# Mutations in a minibinder directed at SufE

The starting design was an 80-residue helical minibinder that sat with its first two helices against the cysteine desulfuration protein SufE from Alphaproteobacteria. All complexes were modelled, and all binding outcomes were predicted from them, not measured.

Target sequence: MRSIEDYMASLADRLGPGCGSGGPVIALMEMAGELPEMDPALKTEDALFHGCQSRVWLTLGFDPDARTVRVIADSDARIMRGLLSIAVNLYDGRSADEVASIPPDRLREAGMIELLAPSRANGFYRLLKHIHGYGAALAAERAELS

Starting binder sequence: EPDFVRLIEMYSNLNEDDRADVRLALRRVIKELLKSKNSEENRLFYKMFKKLVKDEGEEELEKILKSKDFKEFKKIVEAQ

Computed backbone of the complex, before any changes:
Amino acid sequence: MRSIEDYMASLADRLGPGCGSGGPVIALMEMAGELPEMDPALKTEDALFHGCQSRVWLTLGFDPDARTVRVIADSDARIMRGLLSIAVNLYDGRSADEVASIPPDRLREAGMIELLAPSRANGFYRLLKHIHGYGAALAAERAELS
Amino acid sequence: EPDFVRLIEMYSNLNEDDRADVRLALRRVIKELLKSKNSEENRLFYKMFKKLVKDEGEEELEKILKSKDFKEFKKIVEAQ
């Protein structure tokens, strides 16, 4: 698993000022190919995440054997798939404590949200807050039961 | 090769949500071109953008065509 710091550095390289004036949109569309396609059977109305302009499916879970959060997401918009690949890389396969330690503000502090497609930034931030909140709640719940 | 070349070339293959984001990116490109005043890039963008308008229709790109920045850009390129 790539460290959060290593992943954030790779994002800065792909989305940074060196990309030119259209660069962030192009980079996000390339990153869309890095997001696995969700099984169509999972693209149900129950999986819809309401808070983004584009249609987004989001499934959150916890693997009790690996003790990791699962984040599975897809969209019918290519730019949103690129943004979802960021969300998956930040949170999928990490412990609940680790997810809790990655508030969306870490992207904001690095300027990532402002550099991403501005028309989608608010929706993407809401999605990240939702995932972060899921992990944080799991971390708190498991600490109470231990 | 300037990033707008790829943005324009990919446009016809995108769905409406992605097209909307590319249209916003093209407005940013125009604003950047006004600042840089690079004649070669300006002429290339204008040529490619006019072809895009022809292919997709004026209604598709109306917000860009009516924008203050595009009208200024057009005057600059056409005066050259």

On binder helix 1, D3, R6, L7 and M10 lay along the target stretch from G22 to E30, and L14 in the following loop touched target M29. On helix 2, D17, D18 and D21 met a patch formed by target A77, R78, I79 and R120. Farther along, binder A25 rested on target V25, and binder V29 and E32 on target S21. Each mutant was compared with its parent, the best design up to that point. All mutations were in the binder.

## 1. D3->N

D3 packed against target G22 and I26 and hydrogen-bonded to the G23 backbone. With asparagine in its place, binding was predicted to improve, and the mutant became the parent.

N3 kept the packing but bonded instead to the backbone of target C19 and S21, while binder E32 lost its packing on S21. Unlike a carboxylate, an amide can donate hydrogen bonds, which probably suited the exposed backbone of this glycine-rich segment.

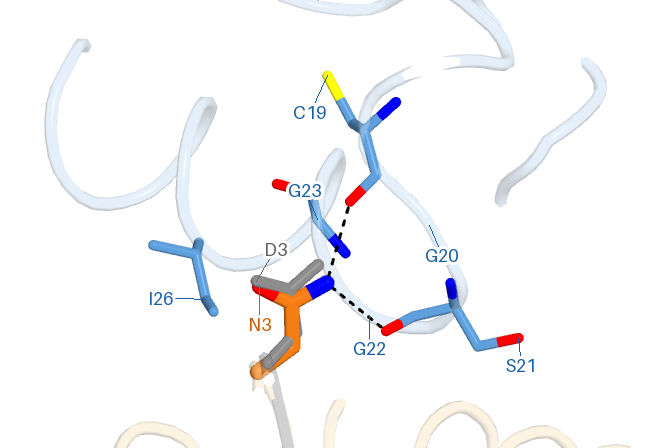
D3->N with target C19 to G23 and I26, showing the old side chain in gray, the new one in orange and target residues in blue. Dashes in these pictures mark polar contacts in a single prediction; only those that persist from model to model count as bonds in the text.

## 2. R43->Q

R43, on helix 3, had no lasting contact with the target. The mutation left predicted binding about as it was and was not kept.

Q43 made no stable contact either, consistent with a position outside the interface. Elsewhere, binder D18 gained packing on target I79, and binder D17 no longer lay near the like-charged target D76.

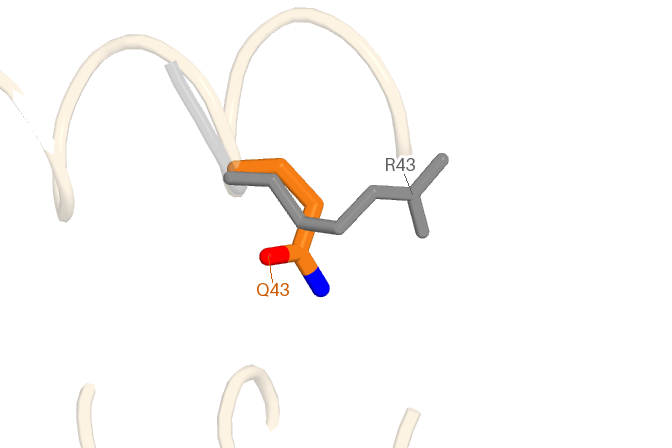
R43->Q, with no target residue near enough to be drawn.

## 3. R28->L/E32->N

On helix 2, R28 hydrogen-bonded to the backbone of target L115, and E32 grazed target S21. This mutant was predicted to bind more loosely than the parent and was set aside.

Both new side chains only brushed target S21. Leucine cannot replace the arginine's hydrogen bond, a plausible source of the loss, although the two mutations were not tested separately.

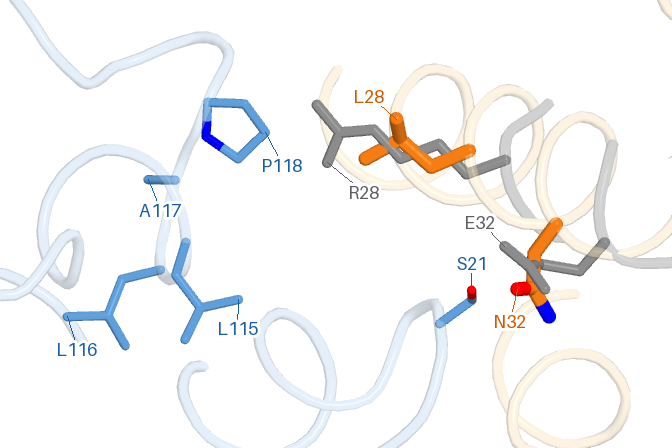
R28->L/E32->N with target S21 and L115 to P118.

## 4. D18->A

D18 packed against target M29, A77 and R78, hydrogen-bonded to the R78 and I79 backbone, and formed a salt bridge with R120. For predicted binding, the mutation was highly detrimental, and the parent was retained.

The mutant could not be placed reliably on the target. Alanine's methyl group can form neither the hydrogen bonds nor the salt bridge, which suggested that the carboxylate had anchored helix 2.

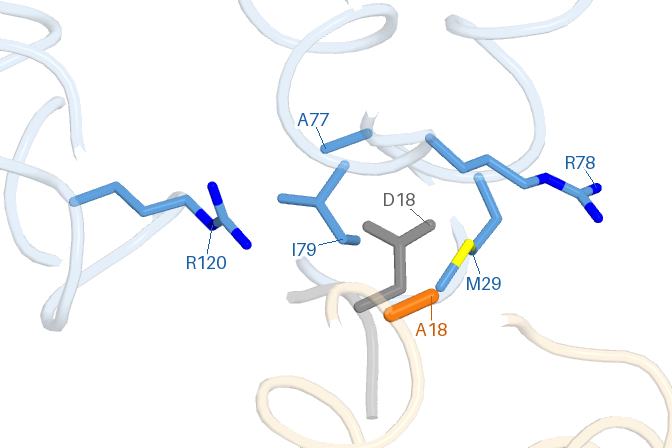
D18->A with target M29, A77, R78, I79 and R120.

## 5. R6->N/D17->L

R6 lay against target I26 and formed a salt bridge with E30. Binder D17 touched target S54, sat near D76 and bonded through its own backbone to R120. With both replaced, binding was expected to be severely compromised, and neither mutation was kept.

The binding position became uncertain, so new contacts could not be assigned. Loss of the salt bridge, a leucine in polar surroundings, or both may have been responsible.

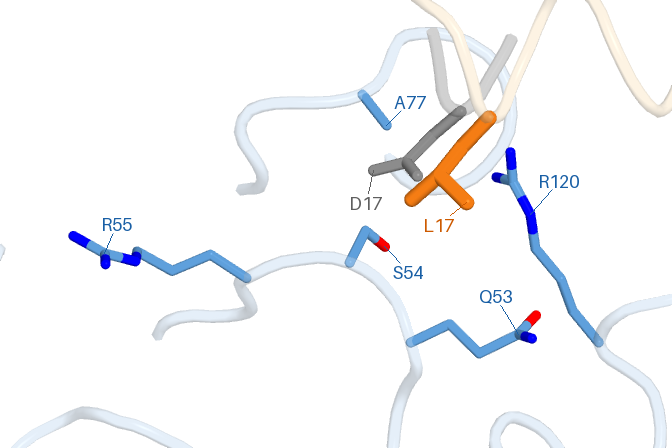
D17->L with target Q53, S54, R55, A77 and R120.

## 6. N3->I

N3 hydrogen-bonded to the backbone of target C19 and S21 and packed against G22 and I26. The computed effect of isoleucine was to weaken binding, so asparagine stayed.

I3 kept only the contact with target G22. Binder M10 gained packing on target I26, and binder E32 gained packing and a backbone hydrogen bond at target S21. These apparently did not make up for the amide's interactions.

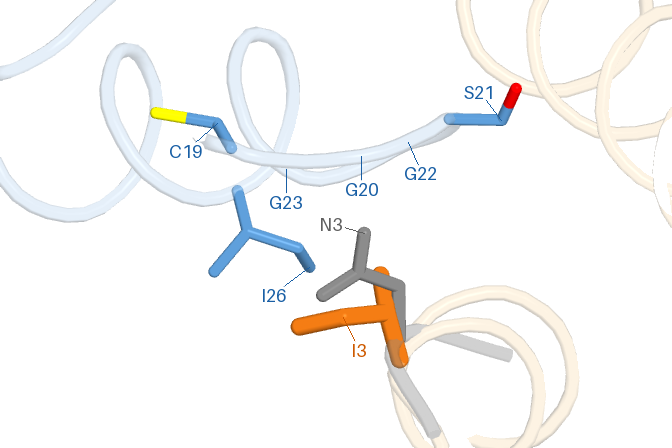
N3->I with target C19 to G23 and I26.

## 7. L7->E/M10->E

L7 rested on target V25 and I26, and binder M10 on target M29. The double mutant was predicted to bind far more loosely and was discarded.

No dependable arrangement of the complex emerged. Two carboxylates would probably be costly to bury against this hydrophobic helix face, although the share of each was unresolved.

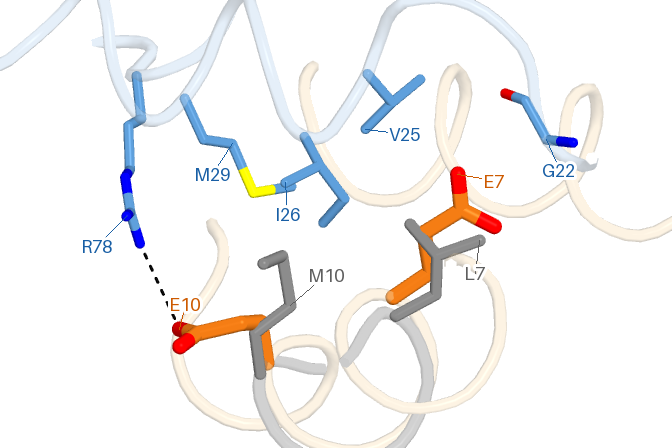
L7->E/M10->E with target G22, V25, I26, M29 and R78.

## 8. L7->S

Here the leucine covering target V25 and I26 was changed alone. In terms of modelled binding, serine was strongly detrimental, and the parent stood.

The mutant's placement was doubtful. A small polar side chain presumably could not cover the two hydrophobic target residues.

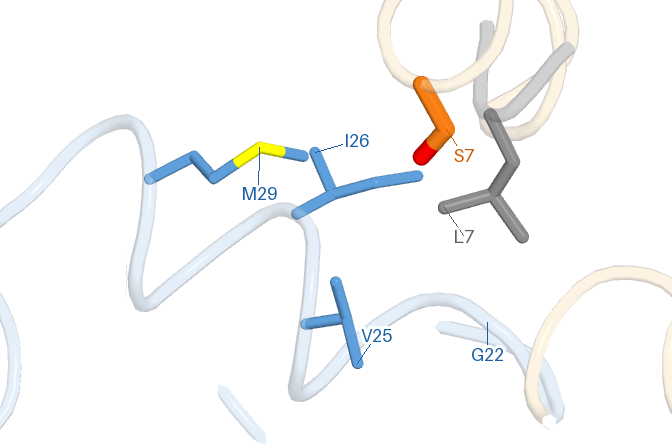
L7->S with target G22, V25, I26 and M29.

## 9. L7->A

The same leucine, in contact with target V25 and I26, was shortened to a methyl group. With alanine there, binding was predicted to be greatly impaired, and leucine was kept.

Again the complex could not be modelled with confidence. Since alanine is nonpolar, the position seemed to need leucine's reach as well as its hydrophobicity.

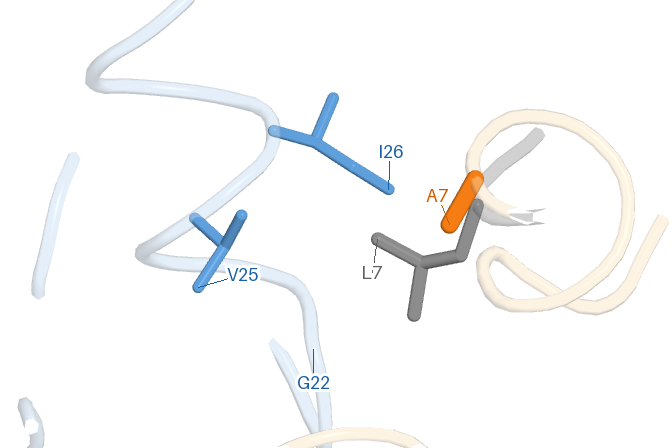
L7->A, laid onto the parent's pose, with target G22, V25 and I26.

## 10. M10->L

M10 packed against target M29. The exchange left computed binding essentially unchanged and was not carried forward.

L10 made only glancing contact with target M29 and R78. Binder D18 traded packing on target M29 for I79, and binder D17 was no longer close to target D76. Close packing by methionine thus appeared dispensable.

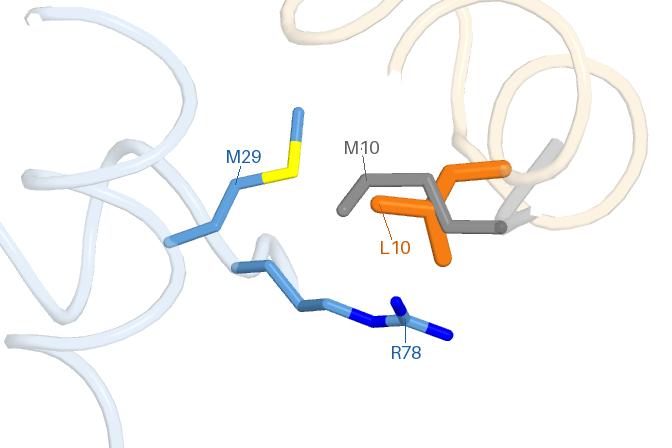
M10->L with target M29 and R78.

## 11. L7->Y

L7, seated on target V25 and I26, was replaced by a larger, aromatic residue. This mutant was expected to bind much more loosely than the parent and was dropped.

It had no trustworthy bound position. The ring may have been too bulky for the space, and together with serine and alanine it pointed to a narrow preference for size and shape.

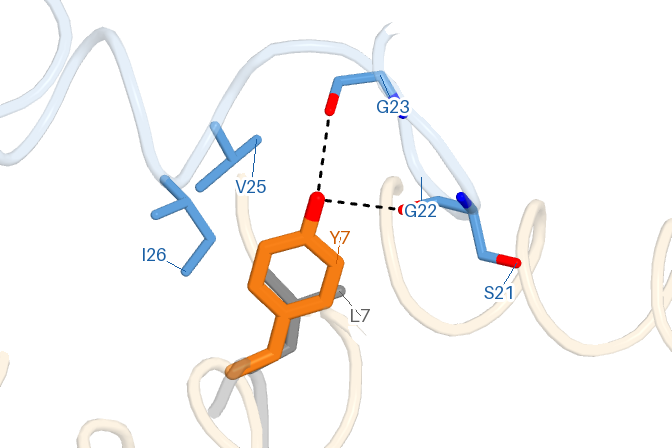
L7->Y with target S21, G22, G23, V25 and I26.

## 12. S12->P/N13->D

S12 and N13, at the end of helix 1, made no persistent contact with the target. As far as predicted binding went, the pair was neutral, and the parent was unchanged.

Neither new residue engaged the target. Binder D18 picked up packing on target I79, and binder D17 lost its proximity to target D76. Proline usually disrupts helices but may have been tolerated so near the end of one.

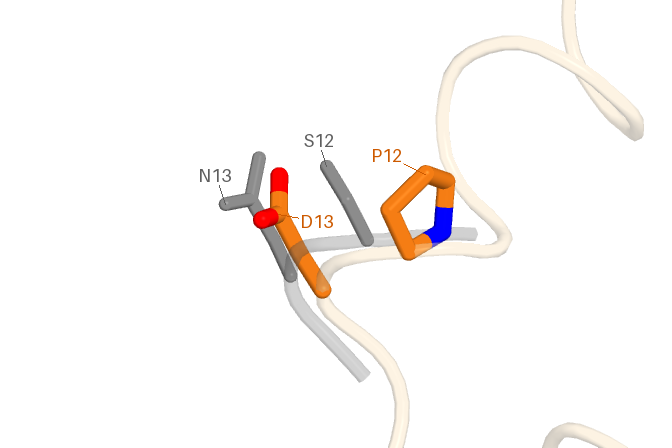
S12->P/N13->D, with no target residue near enough to be drawn.

## 13. E32->T

E32 only skimmed target S21. With threonine substituted, binding was predicted to be largely unaffected, and glutamate was retained.

T32 touched target S21 just as lightly, so neither charge nor length seemed important here. This hinted, without proving it, that R28->L had caused the loss in mutant 3.

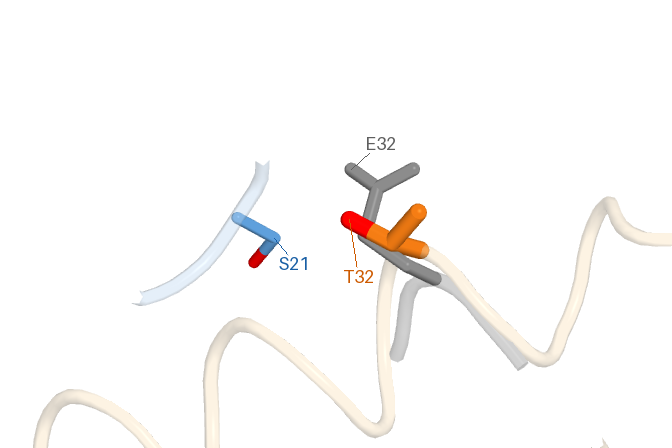
E32->T with target S21.

## 14. V29->I

V29, on helix 2, packed against target S21. For computed binding, the mutation was beneficial, and the mutant became the parent.

I29 packed against the same residue, so the contacts did not explain the gain. The extra carbon may have filled the space better, or isoleucine may have suited the helix better than valine.

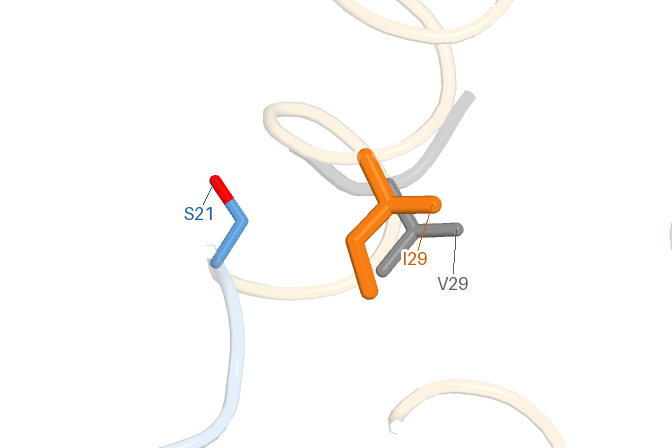
V29->I with target S21.

## 15. M10->A/N13->D

M10 lay against target M29, whereas binder N13 had no regular partner on the target. The predicted effect of the pair was to strengthen binding, and both mutations were carried forward.

A10 still touched target M29, and D13 remained unengaged. On helix 2, D17 gained a hydrogen bond to the target S54 backbone, and D21 gained packing on target L116 and a bond to the A117 backbone. A smaller residue at position 10 may have let the binder settle closer. However, N13->D had appeared before only in a neutral pair, so neither mutation could be credited alone.

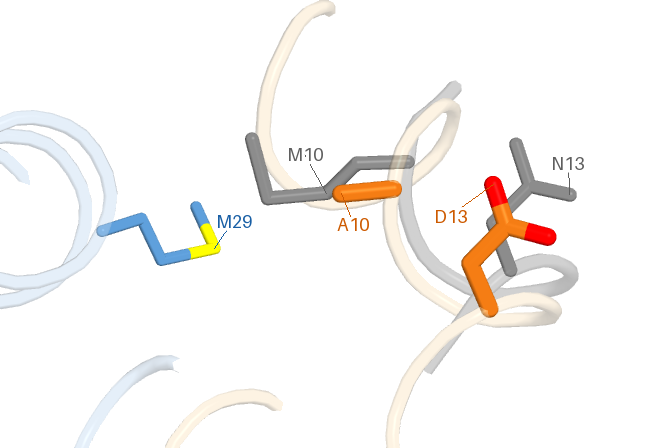
M10->A/N13->D with target M29.

## 16. N3->E

N3 still bonded to the backbone of target C19 and S21 and packed against G22 and I26. The glutamate mutant was predicted to bind far more loosely than the parent and was rejected.

E3 kept the packing but replaced those bonds with one to the target G22 backbone. Binder R6, L7 and A10 lost packing on target I26, G22 and M29, respectively, while binder L24 gained contact with target A117. The longer, charged side chain probably displaced helix 1 and, like aspartate and isoleucine, lacked the amide's donor group.

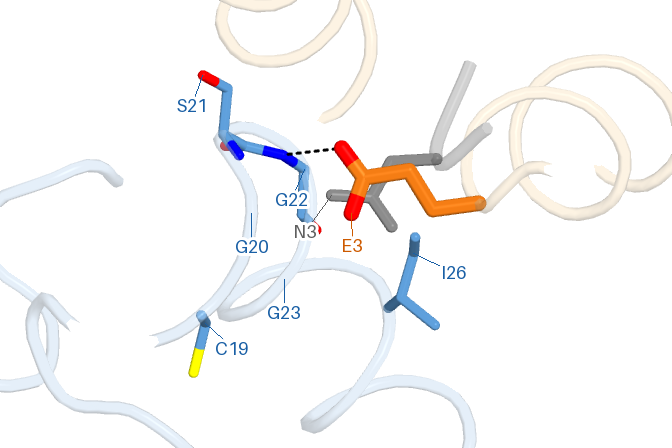
N3->E with target C19 to G23 and I26.

## The final design and what the target favored

The best design was mutant 15, which carried D3->N/M10->A/N13->D/V29->I. It was predicted to bind far better than the starting design, and its interface was modelled with confidence.

Final binder sequence: EPNFVRLIEAYSDLNEDDRADVRLALRRIIKELLKSKNSEENRLFYKMFKKLVKDEGEEELEKILKSKDFKEFKKIVEAQ

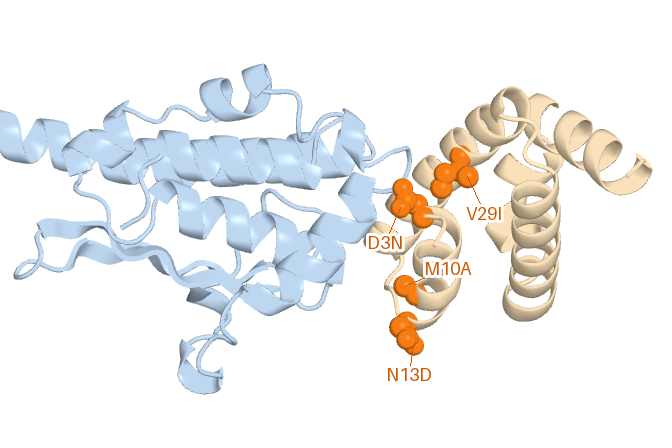
The final complex, with the target in pale blue, the binder in pale orange and side chains that differ from the start as orange spheres.

On binder helix 1, the predictions favored asparagine at position 3, to bond with the target backbone at C19 and S21, and leucine at position 7, to cover target V25 and I26. Position 10 accepted nonpolar residues of different sizes, with alanine doing best in company with D13. On helix 2, they favored aspartate at position 18, linking the target R78 and I79 backbone with R120, and isoleucine over valine at position 29. Binder R6 and D21 formed salt bridges with target E30 and R120, and binder D17 and R28 bonded to the target backbone, although none of these four was tested alone.

The predictions argued against acidic or hydrophobic replacements at position 3, small, polar or aromatic ones at position 7, removal of the D18 carboxylate, and paired acids facing the target's hydrophobic helix. The changes S12->P/N13->D, E32->T and R43->Q, at or beyond the rim of the interface, made little predicted difference.